Interviewer: What is the target?

Designer: Uroporphyrin-III C-methyltransferase from Parvarchaeum, or possibly one domain of it. The binder, a nanobody, sits where a target loop meets a helix. All structures and binding outcomes here are computed, not measured.

Interviewer: The target sequence is: MIEIARVYNHKHDDFSILVDRVWPRGLKKQDVMADLWARDIAPSNQLRKWFSHDETKWKEFRTRYIKELSSKENLSRLKEIKELEKKHVKITLLFGAKNEKYNQAVVLKSVLDKMK

The starting nanobody, numbered sequentially rather than by an antibody scheme, is: QVQLQESGGGLVQAGGSLRLSCAASGRTFDIYSMGWFRQAPGKEREFVATINFELDRTYYTDSVKGRFTISRDNAKNTVYLQMNSLKPDDTAVYYCAASLSNSLLPWKPSAYDYWGQGTQVTVSS

Predicted structure:
């Protein structure tokens, strides 16, 4: 099972993976209890800066991010996350964004849930 | 390119301790994680321990938990394996490994790009 949560609200009861490309503002690394930081699967810097959490850009962001996830490198990273899901009862993808509906973790979860 | 050099192996009686060191040189600022694997005669190389440089998170194979500690010197690109309460079953060649990539499966040998030449650890009964 894959869930998503804000890194600022997360309790450390499950295997957790931070999926931000840039470190969450205001958090020290010793204070974030993520088990892994998968920054390379996060949206590219260009896509992240273009989107800037602008809800009006959500549909286009989702399309562009799914395209980025189709690269050979990202497909390999997605398969690694699926292998971790098989090993653990629950995996939580952590994100920093304030908008819990329109962020990269939502897209990642939707893609991972469709993979076998 | 990265070069890895292990040291600290040797002969020790069961119940004893050893500290292995692995010094990395070359393009070391690109190292994402370092770890230890071991190989006994006639067996496949097995995962022992790894440390992630970004979060300083450590992972251990079950048979060494509570006995072995992996650590690193932030300034020297060196990782250590402190091995306590050694058993004859710990006898193996210990290899240091380094990864330049953000692999999410750090217990797999395929996650690592560079390997040392190994150091022998022999635990006598």
């Amino acid at each position: 099972m894959i869930e998503i949560a804000r890194v600022y609200n997360h309790k450390h009861d499950d295997f957790s993976i931070l999926v931000d490309r840039v470190w969450p503002r205001g958090l020290k690394k010793q204070d974030v209890m993520a088990d892994l930081w998968a920054r390379d699967i996060a949206p590219s810097n260009q896509l992240r800066k273009w989107f800037s959490h602008d809800e009006t850009k959500w549909k286009e962001f989702r399309t562009r991010y799914i395209k980025e996830l189709s690269s050979k490198e990202n497909l390999s990273r997605l398969k690694e996350i699926k292998e971790l899901e098989k090993k653990h009862v629950k995996i939580t993808l952590l994100f920093g964004a304030k908008n819990e509906k329109y962020n990269q973790a939502v897209v990642l979860k939707s893609v991972l849930d469709k993979m076998k | 390119q990265v070069q890895l050099q292990e040291s600290g192996g040797g002969l020790v009686q069961a119940g004893g301790s050893l500290r292995l060191s692995c010094a990395a040189s070359g393009r070391t600022f690109d190292i994402y994680s370092m770890g230890w694997f071991r190989q006994a005669p006639g067996k496949e190389r097995e995962f022992v321990a790894t440390i992630n440089f970004e979060l300083d998170r450590t992972y251990y194979t079950d048979s060494v938990k509570g006995r072995f500690t992996i650590s690193r010197d932030n300034a020297k690109n060196t990782v250590y394996l402190q091995m306590n309460s050694l058993k004859p079953d710990d006898t193996a060649v210990y290899y240091c490994a380094a990864s330049l990539s953000n692999s999410l499966l750090p217990w797999k040998p395929s996650a690592y790009d560079y390997w040392g030449q190994g150091t022998q650890v022999t635990v006598s009964s």

Substitutions are in the binder, and each round is compared with the baseline, the best design so far. True or false: Y32W with L105H is predicted to bind less tightly than the starting design.

Designer: True, far less tightly. Y32 in CDR1 hydrogen-bonds to the backbone of target W37, and L105 in CDR3 lies against target E80, E83 and L84. The variant has no reliable placement, and either substitution could be responsible.

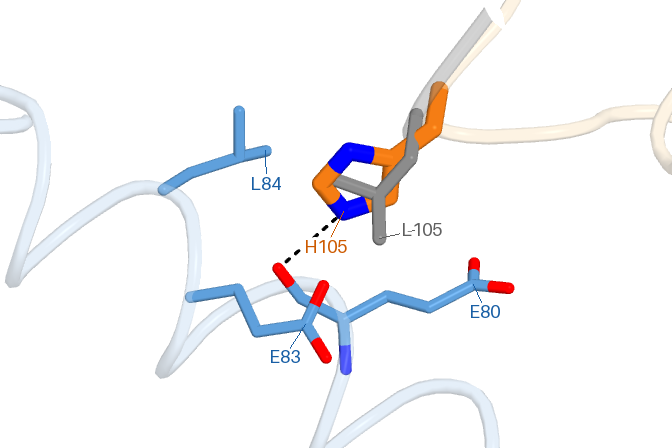
L105H near target E80, E83 and L84, with the old side chain gray, the new one orange and target residues blue. Here and below, any dashes link polar atoms that lie close in one sampled model; the text counts only contacts that most of the models share.

Interviewer: True or false: R57P would favor binding.

Designer: False; it is predicted to disfavor binding strongly. R57 in CDR2 hydrogen-bonds to the backbone of target V32 and A34. Proline cannot donate hydrogen bonds and restricts the backbone, which may explain why no dependable pose emerges.

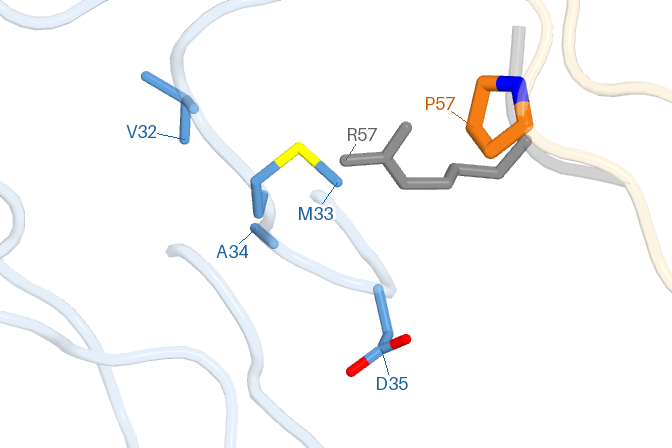
R57P laid onto the earlier pose, beside target V32, M33, A34 and D35.

Interviewer: Any binding benefit from R57S with L105Y?

Designer: None; the pair is a large predicted liability, with an uncertain pose. Serine may be too short for arginine's backbone bonds, and tyrosine too bulky for leucine's place on the target helix.

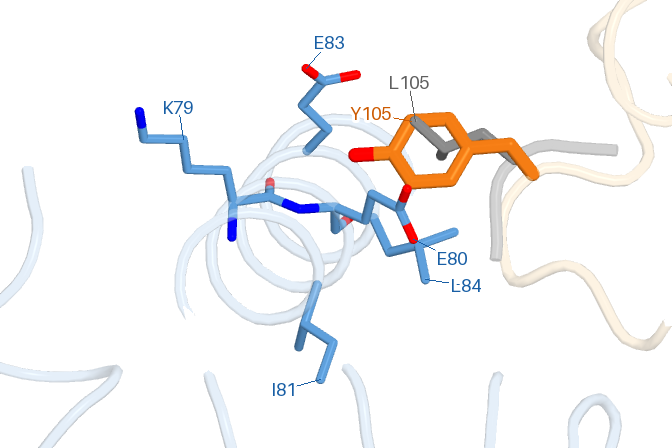
L105Y near target E80, E83 and L84.

Interviewer: Does L105R with K108N retain, exceed or fall short of the baseline's binding?

Designer: It falls far short in the prediction. The pair gives up leucine's packing and the salt bridge from K108 in CDR3 to target E83. Arginine might seem suited to the target's glutamates, but no convincing complex forms.

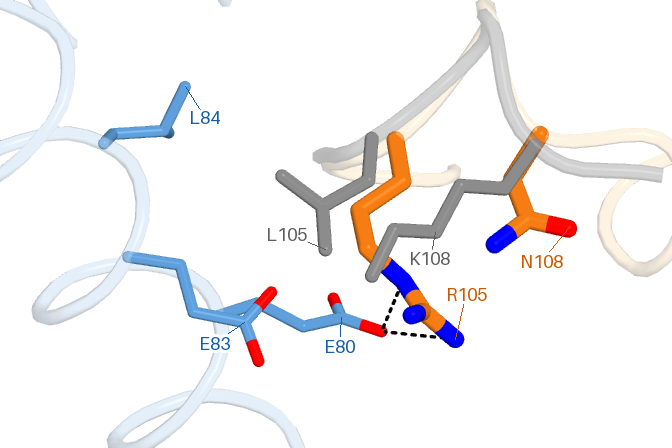
L105R and K108N near target E80, E83 and L84.

Interviewer: True or false: D30S, L100T and W107Y together weaken predicted binding.

Designer: False; they strengthen it, and all carry forward. W107 in CDR3 rests on target L84 and K87. Tyrosine keeps an aromatic ring against K87, and its hydroxyl allows a hydrogen bond to target E83. Binder positions 30 and 100 make no lasting contact before or after, but I can't credit tyrosine alone.

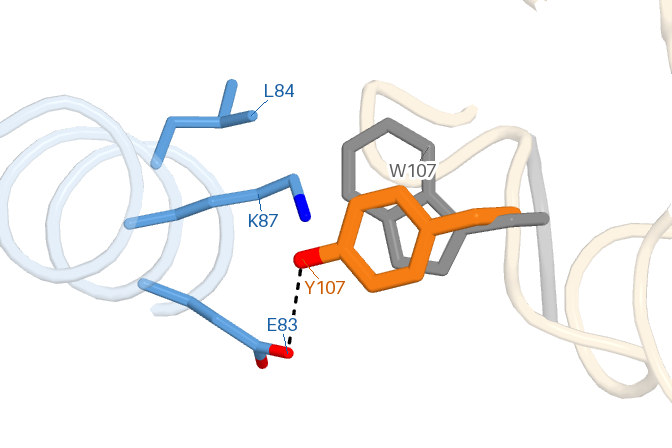
W107Y beside target E83, L84 and K87.

Interviewer: True or false: F53L, Y107R and K108R would favor binding.

Designer: False; predicted binding drops sharply, with no trustworthy pose. F53 in CDR2 only grazes target K29, while Y107 and K108 both engage target E83. Arginine at 107 might be repelled by target K87, though the effects can't be separated.

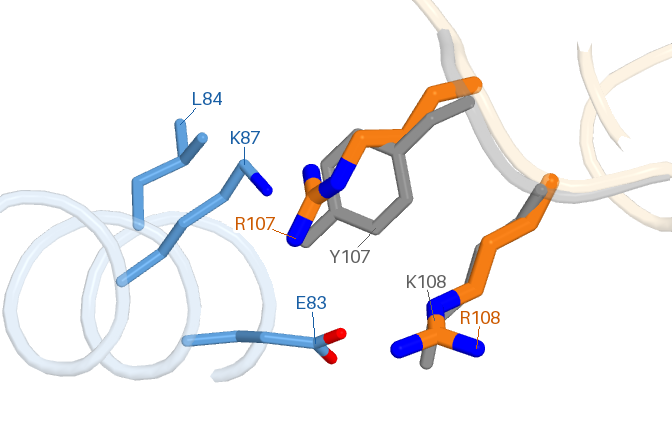
Y107R and K108R laid onto the earlier pose, near target E83, L84 and K87.

Interviewer: Any benefit from N102R with L104P?

Designer: No, a heavy predicted cost, and the placement is unresolved. In CDR3, N102 hydrogen-bonds to the backbone of target W37. L104 nestles among target L36, A38, E80 and I81, and its backbone bonds to E80. Proline could disrupt both of leucine's roles, and arginine may crowd the site.

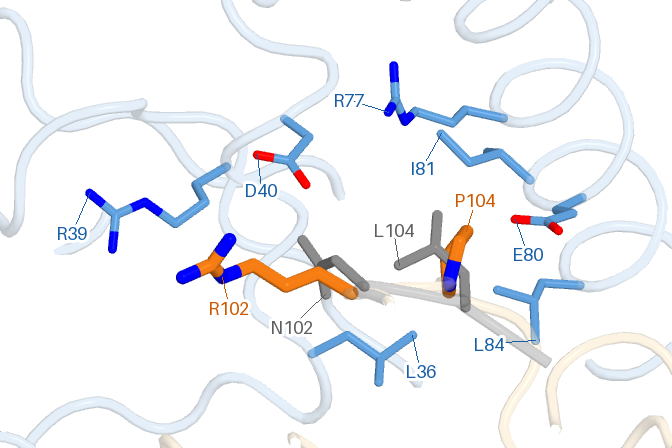
L104P and N102R near target L36, D40, E80 and I81.

Interviewer: Does L55D with L105W retain, exceed or fall short of the baseline?

Designer: It is predicted to fall far short, without a credible pose. L55 in CDR2 covers target W23, L36 and W37, an oily patch where burying aspartate's charge would be costly. Tryptophan at 105 may also be too large.

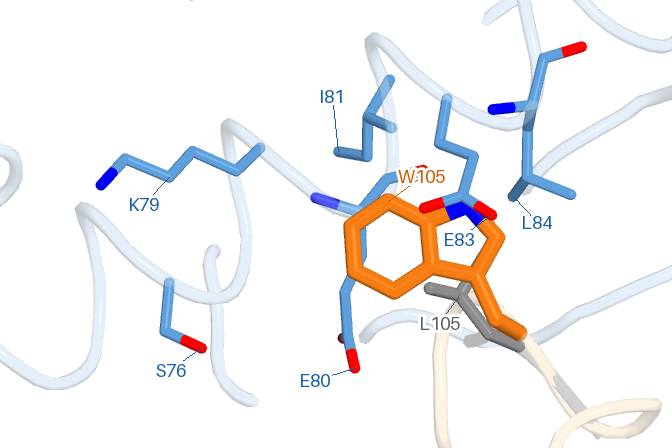
L105W laid onto the earlier pose, near target E80, E83 and L84.

Interviewer: True or false: L55V binds less tightly than the baseline.

Designer: False; predicted binding is roughly equal. Valine still meets target W23 and L36 but no longer reaches W37. Meanwhile, target K29 gains a hydrogen bond from binder F53's backbone, plus packing and a salt bridge from binder D56, which may compensate. The baseline keeps leucine.

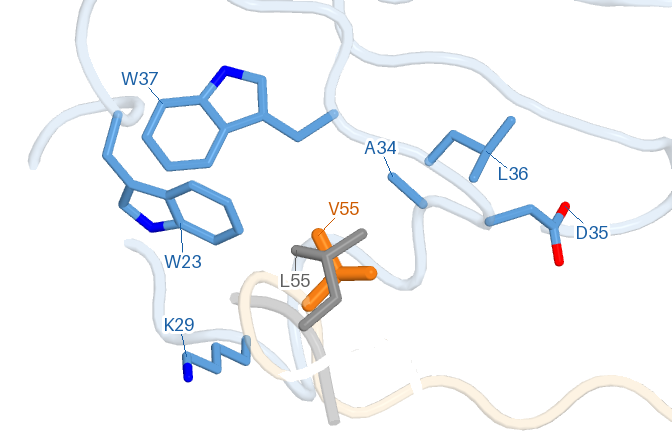
L55V near target W23, K29, L36 and W37.

Interviewer: True or false: L105K with K108I would favor binding.

Designer: False; the prediction strongly disfavors it and settles on no clear pose. Leucine's packing on the helix and lysine's salt bridge to target E83 are both given up. Moving the positive charge to 105 apparently doesn't replace them.

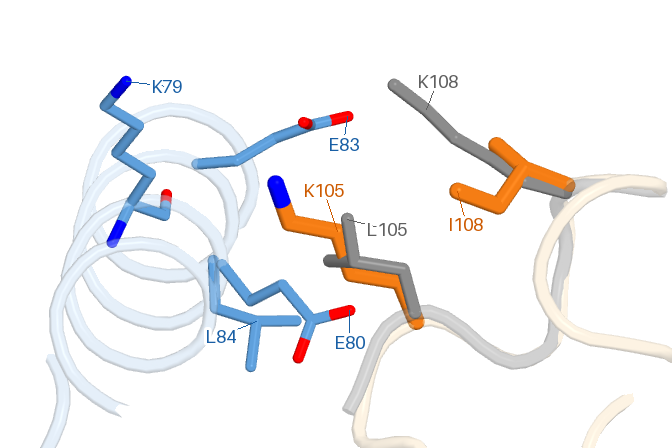
L105K and K108I laid onto the earlier pose, near target E80, E83 and L84.

Interviewer: Any benefit from Y32N with N52L?

Designer: Yes, a predicted benefit, and both join the baseline. By now Y32 has no stable contact, and asparagine adds none. N52 in CDR2 has none either, whereas leucine brushes target D35 and L36. Binder N102 also trades its bond to target W37's backbone for one to D40. These small shifts don't clearly explain the gain.

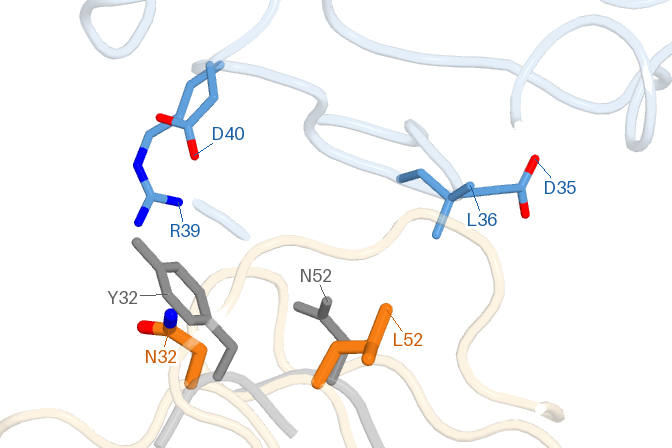
N52L and Y32N, with target D35, L36, R39 and D40.

Interviewer: Do T100V, S101G and D113S together retain, exceed or fall short of the baseline?

Designer: They fall short in predicted binding. None of these CDR3 positions holds a persistent target contact before or after, so contacts offer no explanation. Glycine might loosen the loop, but that is conjecture.

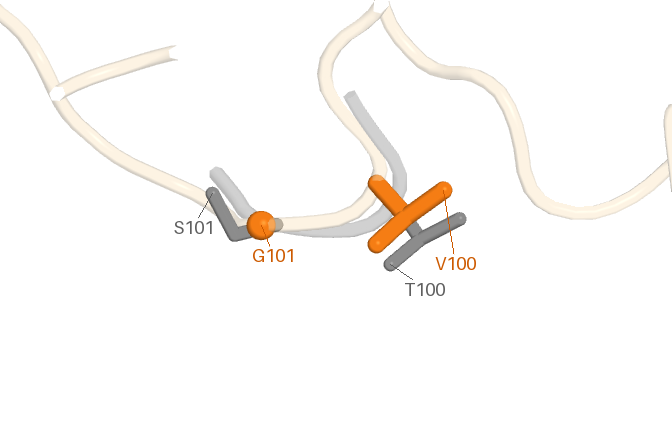
T100V and S101G, with no target residue close enough to draw.

Interviewer: True or false: N102A with L105I binds less tightly.

Designer: True, far less tightly as modelled, and in a different pose. In the baseline, N102 bonds to and lies against target D40, and L105 sits on the helix. In the variant, A102's backbone bonds to target E80, while I105 moves to target W37, packing there and pairing backbones. Losing the amide, changing leucine's branching, or both may unseat the loop.

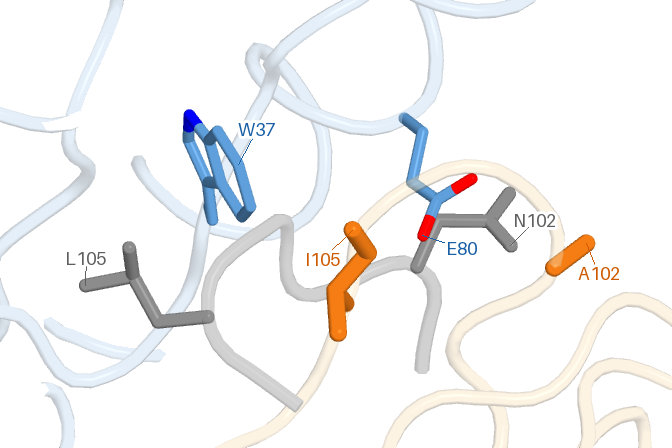
L105I and N102A near target W37 and E80, with the old binder laid onto the new pose.

Interviewer: True or false: Y107D would favor binding.

Designer: False; predicted binding is about unchanged, so tyrosine stays. Aspartate replaces the hydrogen bond to target E83 with a salt bridge to target K87, while binder N102 loses its bond to target D40. The gains and losses plausibly cancel.

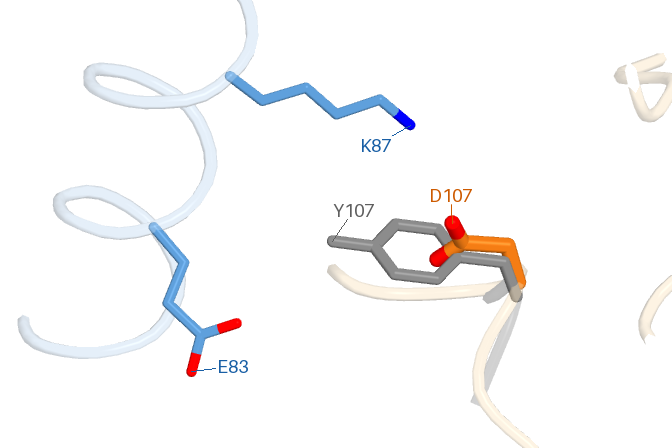
Y107D beside target E83 and K87.

Interviewer: Any benefit from P106F?

Designer: Yes, predicted binding improves, and it carries forward. P106 in CDR3 makes no sustained contact, but phenylalanine reaches target F15 and L36, probably burying more hydrophobic surface. Binder Y59 also gains a hydrogen bond to target D35. The gain comes despite L104 no longer packing against target E80 and Y107 losing its bond to target E83.

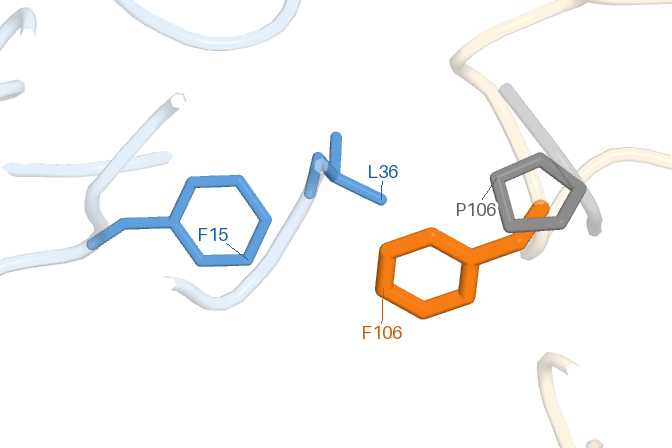
P106F beside target F15 and L36.

Interviewer: Does F106M with Y107W retain, exceed or fall short of the baseline?

Designer: It falls short in the prediction. Methionine loses target F15 and only skims L36, while tryptophan lies on target L84 and K87 just as tyrosine does. That suggests the lost ring at 106 matters, although the substitutions come together.

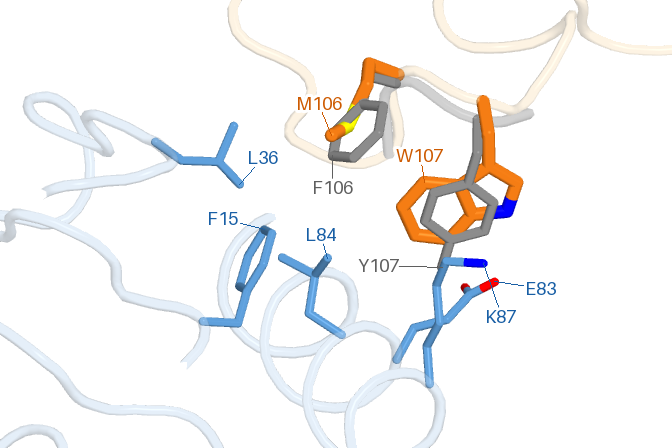
Y107W and F106M near target F15, L36, L84 and K87.

Interviewer: Which design is best overall?

Designer: The one carrying D30S, Y32N, N52L, L100T, P106F and W107Y. Its predicted binding is far better than the start's, and its modelled interface is confident.

Its sequence is: QVQLQESGGGLVQAGGSLRLSCAASGRTFSINSMGWFRQAPGKEREFVATILFELDRTYYTDSVKGRFTISRDNAKNTVYLQMNSLKPDDTAVYYCAASTSNSLLFYKPSAYDYWGQGTQVTVSS

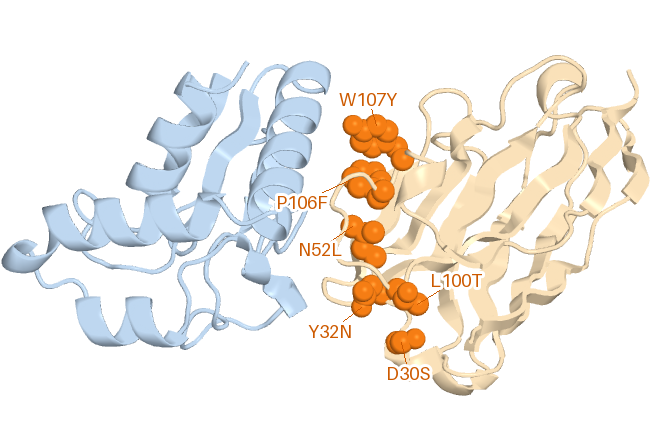
The final complex, with the target pale blue, the binder pale orange and side chains differing from the start as orange spheres.

Interviewer: What does this target want from a binder?

Designer: The predictions favor hydrophobic packing bordered by polar contacts. In CDR2, leucine or valine at 55 covers target W23 and L36. In CDR3, L104 fits between the target's loop and helix, L105 lies along E80, E83 and L84, and an aromatic ring at 106 reaches F15 and L36.

Around these, binder R57 bonds to target A34's backbone, Y59 to D35 and S103 to E80, while binder E54 and K108 form salt bridges with target R39 and E83. Position 107 is more flexible, accepting tyrosine or aspartate beside target K87.

The predictions argue against proline at 57. More tentatively, because these changes only appear in combinations, avoid a charge at 55, proline at 104, methionine at 106, and replacing L105 or K108.